The binder covered a patch of the putative N-acetyltransferase YsnE from Bacteroidota, made up of an aromatic-rich helix, a lysine-bearing loop, a largely charged strand and a second loop nearby.

Target sequence: MIQLIRTDSGNKDFIELVKHLDADLAEKDGDDHAFYNQFNKIDKIKFVVVAYESGKPLGCGAIKEFDPVTMEVKRMFVHHENRGKGIASKILSELENWAKELSFSKCVLETGKRQKEAIELYKKNNYQLISNYGQYIGVENSLCFEKELK

The starting design was a 73-residue minibinder that met this surface with two helices: SERLRAALAESIADFEESIRELRQLRERYRRLSGGGGAYAHHIRFIENFIAWYQEQHERYSRALRELLAAEAQ

Computed backbone of the complex, before any changes:
């Protein structure tokens, strides 16, 4: 049975999962890894979900306020051996429910054009492609999505 | 309403801290660049985030002022 736990970016299991996410990104970024690590320490996150099975962390995701009515979904990661089991969709649904409980009405997110599994995940969960926002404006490799909650 | 006021104030303080730390990171990369363009995209990325946090800070500060004004009536 998969258990979803609401926590924050200080959770040790979340920190370890993010190291795996950062390692996947570093395959392409190489020398930029130290930069993004420093940046990520500054960008603290209060709303984190970690998925567990029998005490073992399987994956995570987070939301961070984008504007007064919108949460940005960040740090979505599921270990490769646990993909294809609906874990990412369960994490995403819990984050969306949390955003609604906090009186937010929309979620937004960014993912890379080559992240086919992530793109399919968000499309399956009723996210729609939009123009790039924030720091992604003018970033050719980024796709941005949104979803109205409710 | 006390919970909302506290949450807004906490977020504003968090935005201020993040902006301060990003400005420090920007200055570090400016020094590494030595006046050239070696780290231009890193500096641009930081500047985009500073601007985004400044916008959030303004939005939350306005919301807090409006809440306090409403409570004073």
């Amino acid at each position: 049975m998969i258990q979803l736990i609401r926590t924050d970016s200080g959770n040790k299991d979340f920190i370890e999962l993010v190291k795996h996410l950062d390692a996947d990104l570093a395959e392409k970024d190489g020398d930029d890894h130290a930069f993004y690590n420093q940046f990520n320490k500054i960008d603290k996150i209060k709303f984190v979900v970690v998925a567990y099975e029998s005490g073992k962390p399987l994956g995570c995701g987070a939301i961070k306020e984008f504007d007064p009515v919108t949460m940005e979904v960040k740090r979505m990661f599921v270990h490769h051996e646990n993909r294809g089991k609906g874990i990412a969709s369960k994490i995403l649904s819990e984050l969306e429910n949390w955003a609604k409980e906090l009186s937010f009405s929309k979620c937004v997110l960014e993912t890379g054009k080559r992240q086919k599994e992530a793109i399919e995940l968000y499309k399956k969960n009723n996210y729609q492609l939009i123009s790039n926002y924030g720091q992604y404006i003018g970033v050719e490799n980024s796709l941005c999505f949104e979803k109205e909650l409710k | 309403s006390e919970r909302l006021r506290a949450a807004l104030a906490e977020s504003i303080a968090d935005f201020e801290e993040s902006i301060r730390e990003l400005r420090q990171l920007r200055e570090r990369y400016r020094r590494l660049s030595g006046g050239g363009g070696a780290y231009a995209h890193h500096i641009r990325f930081i500047e985009n985030f500073i601007a985004w946090y400044q916008e959030q800070h303004e939005r939350y500060s306005r919301a807090l002022r409006e809440l306090l004004a409403a409570e004073a009536q």

Structures and binding outcomes alike came from computation, with nothing measured. Each set of mutations was made in the binder, on the best design so far.

## Design 1: R59M

Arg59, on helix 2, only grazed target Asp67. R59M was predicted to be harmless and was not kept. Methionine rested against Asp67, but a nonpolar side chain presumably offered that carboxylate little.

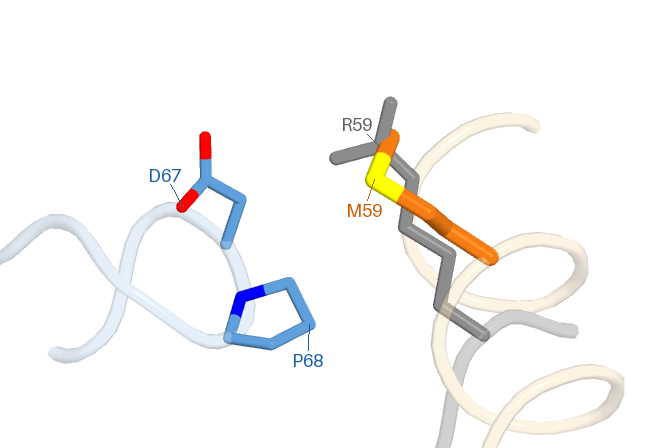
R59M near target Asp67 and Pro68, with the old side chain gray, the new one orange and target residues blue. Dashes in these pictures mark polar contacts in a single prediction; the description keeps to bonds found in a majority of the models.

## Design 2: W52Y

W52Y shrank a helix 2 ring that lay against target Phe66. The modelled interface held level, and tryptophan stayed. Tyrosine still met Phe66, suggesting that one ring sufficed.

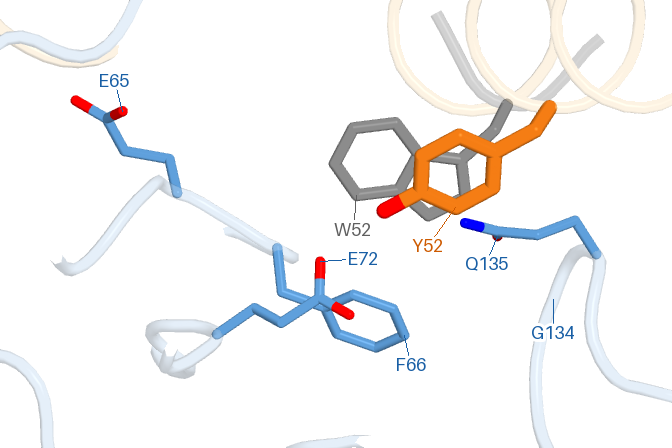
W52Y beside target Glu65, Phe66 and Gln135.

## Design 3: E17H+R28K+Y60W

On helix 1, Glu17 formed a salt bridge with target Lys44 and Arg28 a hydrogen bond with target Gln38; on helix 2, Tyr60 brushed target Glu65 and Asp67. Replacing all three made no clear difference in silico, and none was adopted. The variant could not be placed reliably, leaving its contacts unknown.

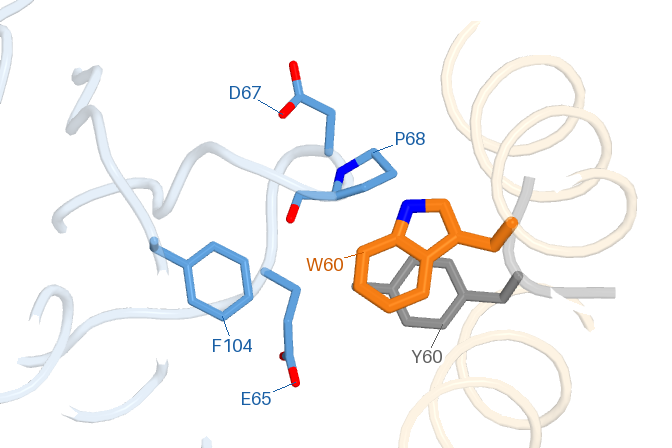
Y60W with target Glu65, Asp67, Pro68 and Phe104.

## Design 4: F49R+W52Y+Y53F

Along helix 2, Phe49 touched target Phe39 and Gln135, Trp52 met target Phe66, and Tyr53 hydrogen-bonded to target Asp43 and Lys64. The triple mutant underperformed in silico and was dropped. Its pose was uncertain; removing the Tyr53 hydroxyl or putting a charge at position 49 might have contributed.

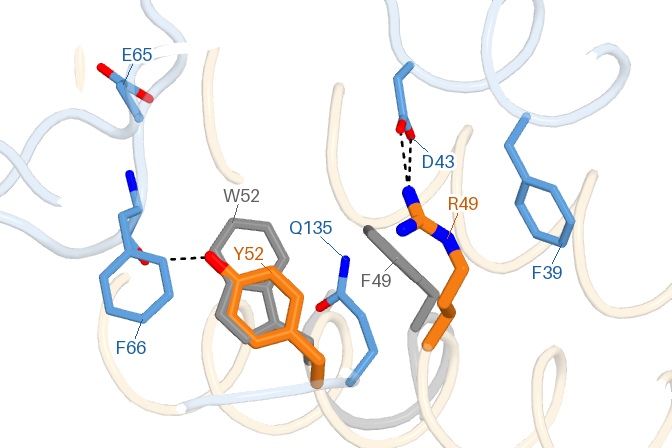
F49R and W52Y near target Phe39, Asp43 and Phe66.

## Design 5: R28E+F49R+W52Y

The same mutations at Phe49 and Trp52 were joined by a charge reversal at Arg28, the partner of target Gln38. There was neither a predicted gain nor a loss, so the starting design stood. Arg49 lay against target Phe39 and paired with Asp43, though nearby target Lys74 may have offset that attraction. Tyr52 hydrogen-bonded to the target Phe66 backbone, while Glu28 hardly reached Gln38. The comparison cast suspicion on Y53F in design 4 without isolating it.

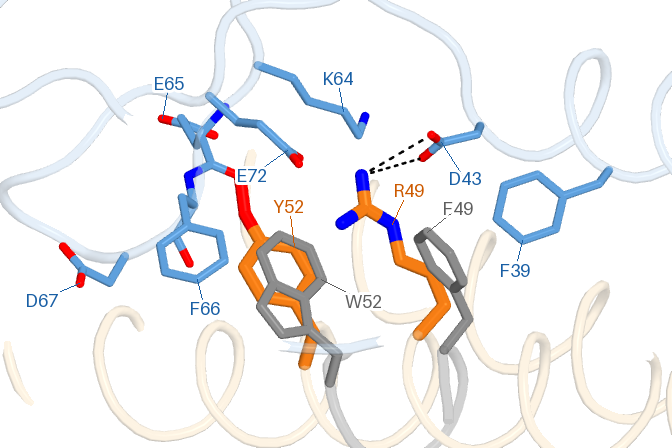
F49R and W52Y among target Phe39, Asp43, Lys64 and Phe66.

## Design 6: E10K+Y29V+H42F

Glu10 on helix 1 paired with target Lys46. Tyr29 and His42, one from each helix, touched target Phe35, and His42 also hydrogen-bonded to target Asp32. The modelled interface deteriorated, and the mutations were discarded. No dependable pose emerged, but repulsion between lysines and poorer coverage of Phe35 were plausible causes.

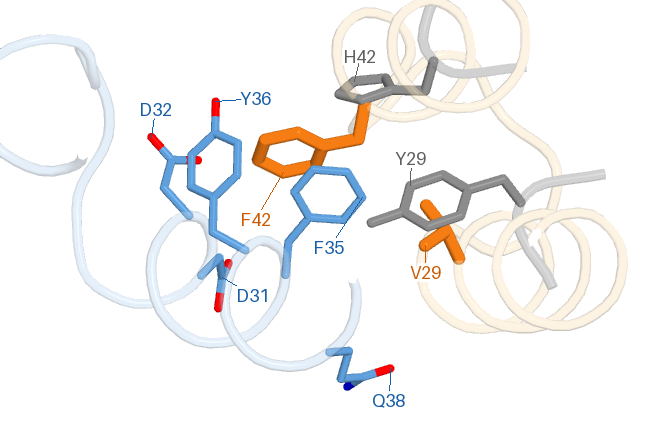
H42F and Y29V around target Asp32, Phe35 and Gln38.

## Design 7: F45N

Phe45 on helix 2 nestled against target Phe35, Tyr36 and Phe39. The F45N variant was predicted to bind more weakly and was set aside. Its placement was unresolved, but a small polar amide probably could not replace a ring in this aromatic cluster.

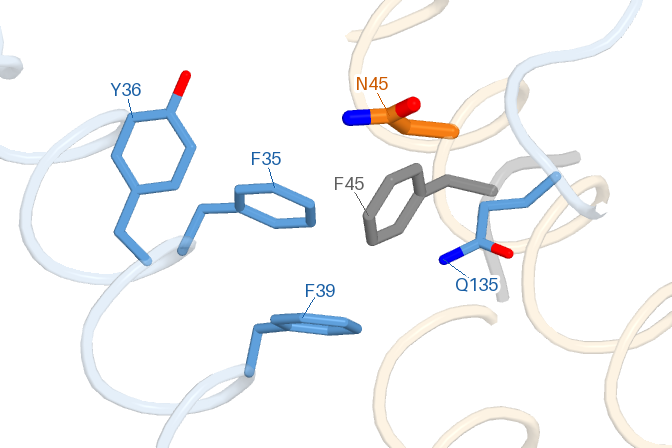
F45N facing target Phe35, Tyr36 and Phe39.

## Design 8: Y60W

Y60W alone enlarged the ring that skimmed target Glu65 and Asp67. Predicted binding was essentially unchanged, and tyrosine remained. Tryptophan contacted both residues plus target Pro68 and Phe104, so broader contact did not guarantee improvement.

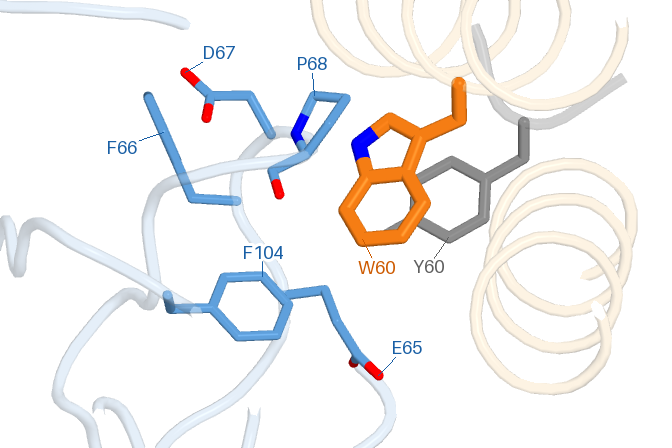
Y60W alongside target Glu65, Asp67, Pro68 and Phe104.

## Design 9: E10F+F15H+W52H

Glu10 was salt-bridged to target Lys46, Phe15 on helix 1 had no consistent target partner, and Trp52 leaned on target Phe66. Together the mutations produced a large predicted gain, giving a new best design so far. Phe10 only skimmed Lys46, His15 stayed out of contact, and His52 still met Phe66. Elsewhere, binder Glu21 gained a salt bridge to target Lys44, and Phe45 reached target Tyr136 and Val139. The binder may have settled differently, but no single mutation could be credited.

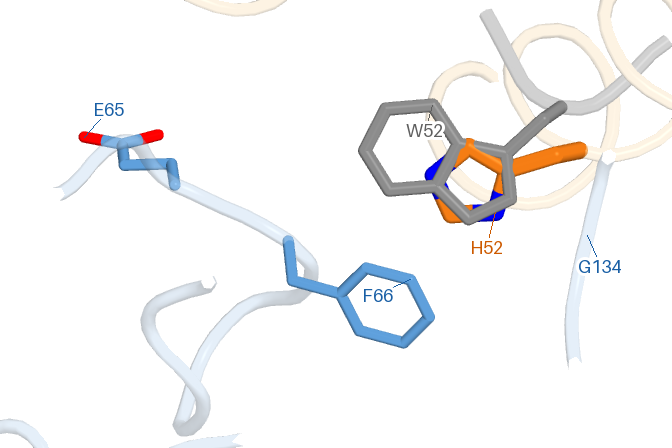
W52H beside target Glu65, Phe66 and Gly134.

## Design 10: S18Y+R28E+H41K

Ser18 on helix 1 hydrogen-bonded to the target Ile42 backbone, and Arg28 to target Gln38; His41 on helix 2 made no lasting contact. The modelled interface deteriorated sharply, and the set was rejected. The pose was unreliable, though tyrosine might have crowded a close approach that suited serine.

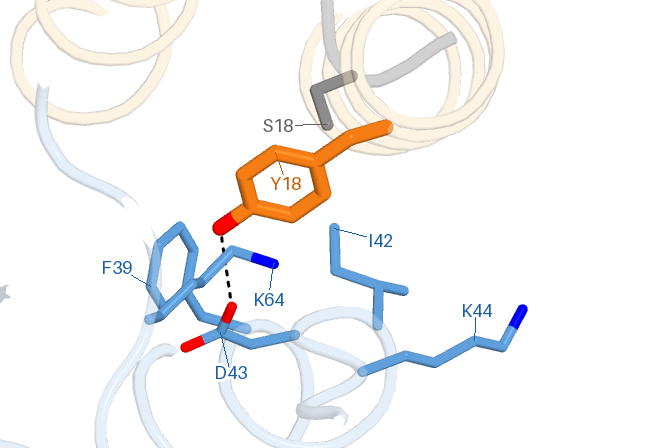
S18Y near target Ile42, Asp43 and Lys44.

## Design 11: R28E

R28E by itself replaced the arginine bonded to target Gln38. It was predicted to be very harmful and was not retained. With no trustworthy pose, contacts could not explain why. Its tolerance in design 5 suggested that the cost of this negative charge depended on the surrounding sequence.

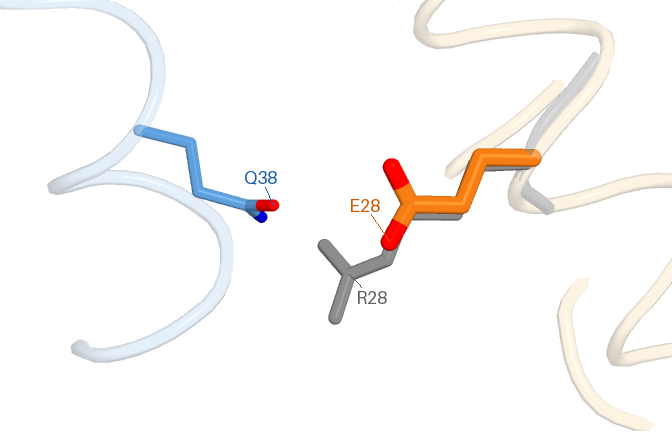
R28E near target Gln38, with the variant laid onto the earlier design's pose.

## Design 12: H41K

H41K alone changed a residue lacking any stable target contact. It was predicted to be helpful and was carried forward. Lys41 had no stable partner either, so the benefit may have been indirect, perhaps through overall charge or helix stability.

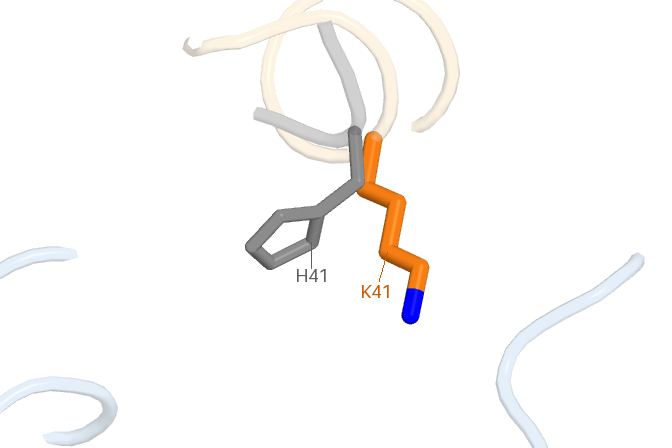
H41K, with no target residue close enough to draw.

## Design 13: L25H+R28Y+F49Y

Leu25 on helix 1 lay against target Gln38 and Phe39, Arg28 bonded to Gln38, and Phe49 touched target Phe39 and Gln135. The combination outperformed the best design so far in silico and replaced it. His25 kept leucine's partners, while Tyr28 lost steady contact, showing that the arginine's bond was dispensable here. Tyr49 retained its packing, reached target Ile42 and hydrogen-bonded to target Asp43. That hydroxyl was a plausible contributor, although it was not tested alone.

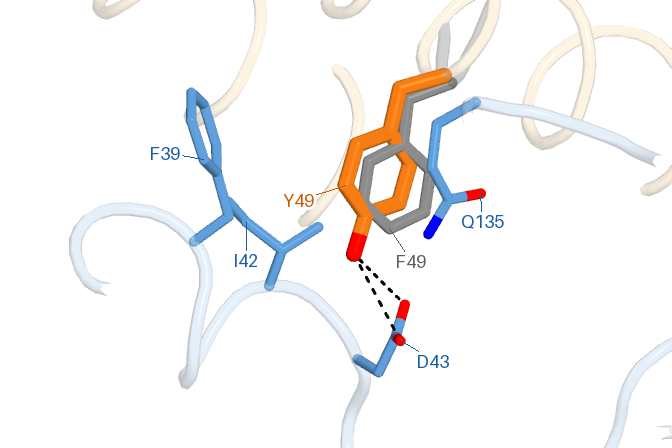
F49Y among target Phe39, Ile42, Asp43 and Gln135.

## Design 14: D14E+L22M+H25L

On helix 1, Asp14 touched target Lys44 and paired with Lys46, Leu22 met target Phe39 and Ile42, and His25 met target Gln38 and Phe39. A large predicted loss followed, and the mutations were abandoned. All three new residues kept the same partners, leaving the loss largely unexplained. Subtle repacking was possible, since binder Tyr29 no longer lay against Gln38, nor Tyr49 against Ile42.

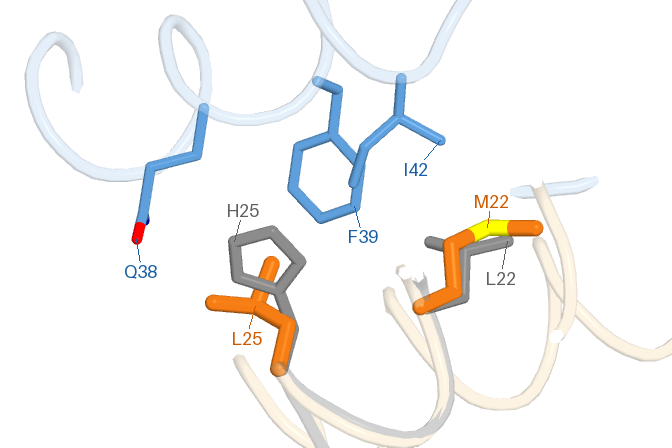
H25L and L22M beside target Gln38, Phe39 and Ile42.

## Design 15: S11Y+D14F+N48R

Ser11 on helix 1 hydrogen-bonded to target Glu65, and Asp14 paired with target Lys46. Asn48 on helix 2 touched target Gln135 and bonded to the Ile137 backbone. This variant was predicted to bind far more weakly and was dropped. Its position was uncertain, but exchanging three compact polar groups for bulky ones may have broken those interactions.

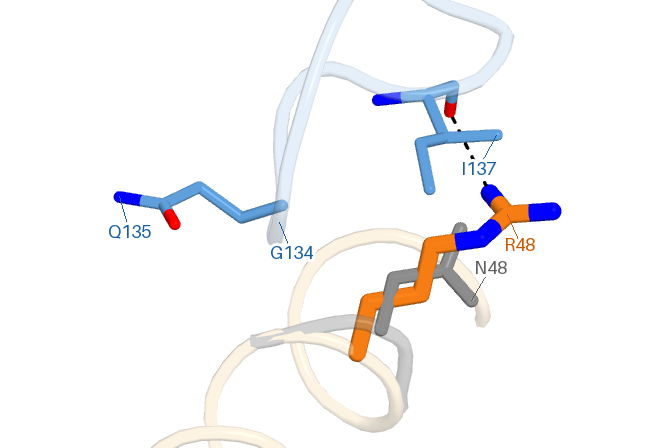
N48R near target Gly134, Gln135 and Ile137.

## Design 16: F45L

F45L removed the ring contacting target Phe35, Tyr36, Phe39 and Gln135. The design underperformed badly in silico, so phenylalanine stayed. No reliable pose was found, but together with F45N the result suggested a need for aromatic size and shape beyond hydrophobicity alone.

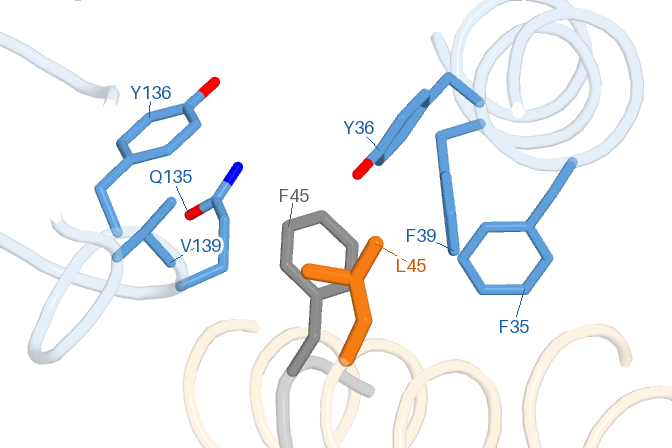
F45L facing target Phe35, Tyr36, Phe39 and Gln135.

## Design 17: D14E

D14E alone lengthened the acid beside target Lys44 and Lys46. It was predicted to be harmless but was not adopted. Glutamate preserved the Lys46 salt bridge, suggesting that charge mattered more than length, and that the loss in design 14 involved L22M, H25L or both.

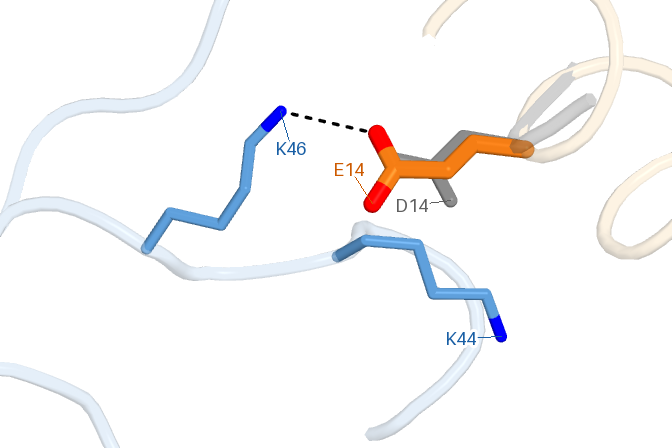
D14E beside target Lys44 and Lys46.

## The overall best design

Design 13 was the overall best, carrying E10F+F15H+L25H+R28Y+H41K+F49Y+W52H. Its interface was modelled with confidence, and it was predicted to bind far more tightly than the start.

Final sequence: SERLRAALAFSIADHEESIRELRQHREYYRRLSGGGGAYAKHIRFIENYIAHYQEQHERYSRALRELLAAEAQ

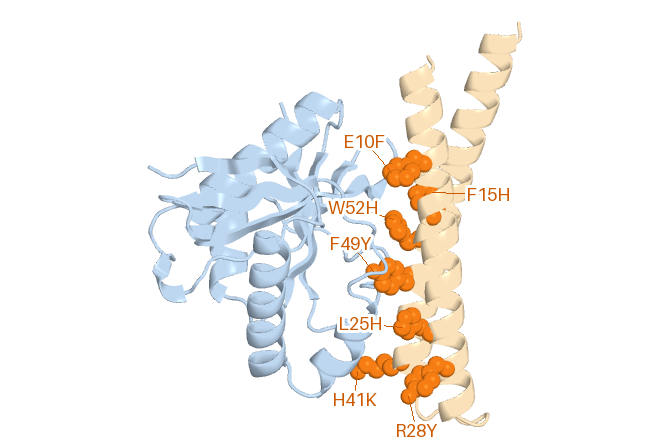
The final complex, with the target pale blue, the binder pale orange and side chains differing from the start as orange spheres.

## What the predictions favored

The predictions favored an aromatic core on the target's Phe35, Tyr36 and Phe39, with binder Phe45 flanked by Leu22, His25, Tyr29 and Ile46. Binder tyrosines at 49 and 53 supplied hydrogen bonds to target Asp43, and several kinds of ring at 52 suited target Phe66. Around this core, the favored binder placed acids at 14 and 21 opposite target Lys46 and Lys44, and compact hydrogen-bonding residues at 11, 18 and 48.

The predictions argued against nonaromatic residues at binder position 45 and, in the improved background, glutamate at 28. Less certainly, because the mutations came in groups, they disfavored bulk at the compact polar sites, removing the Tyr53 hydroxyl, and altering the Leu22 and His25 pair.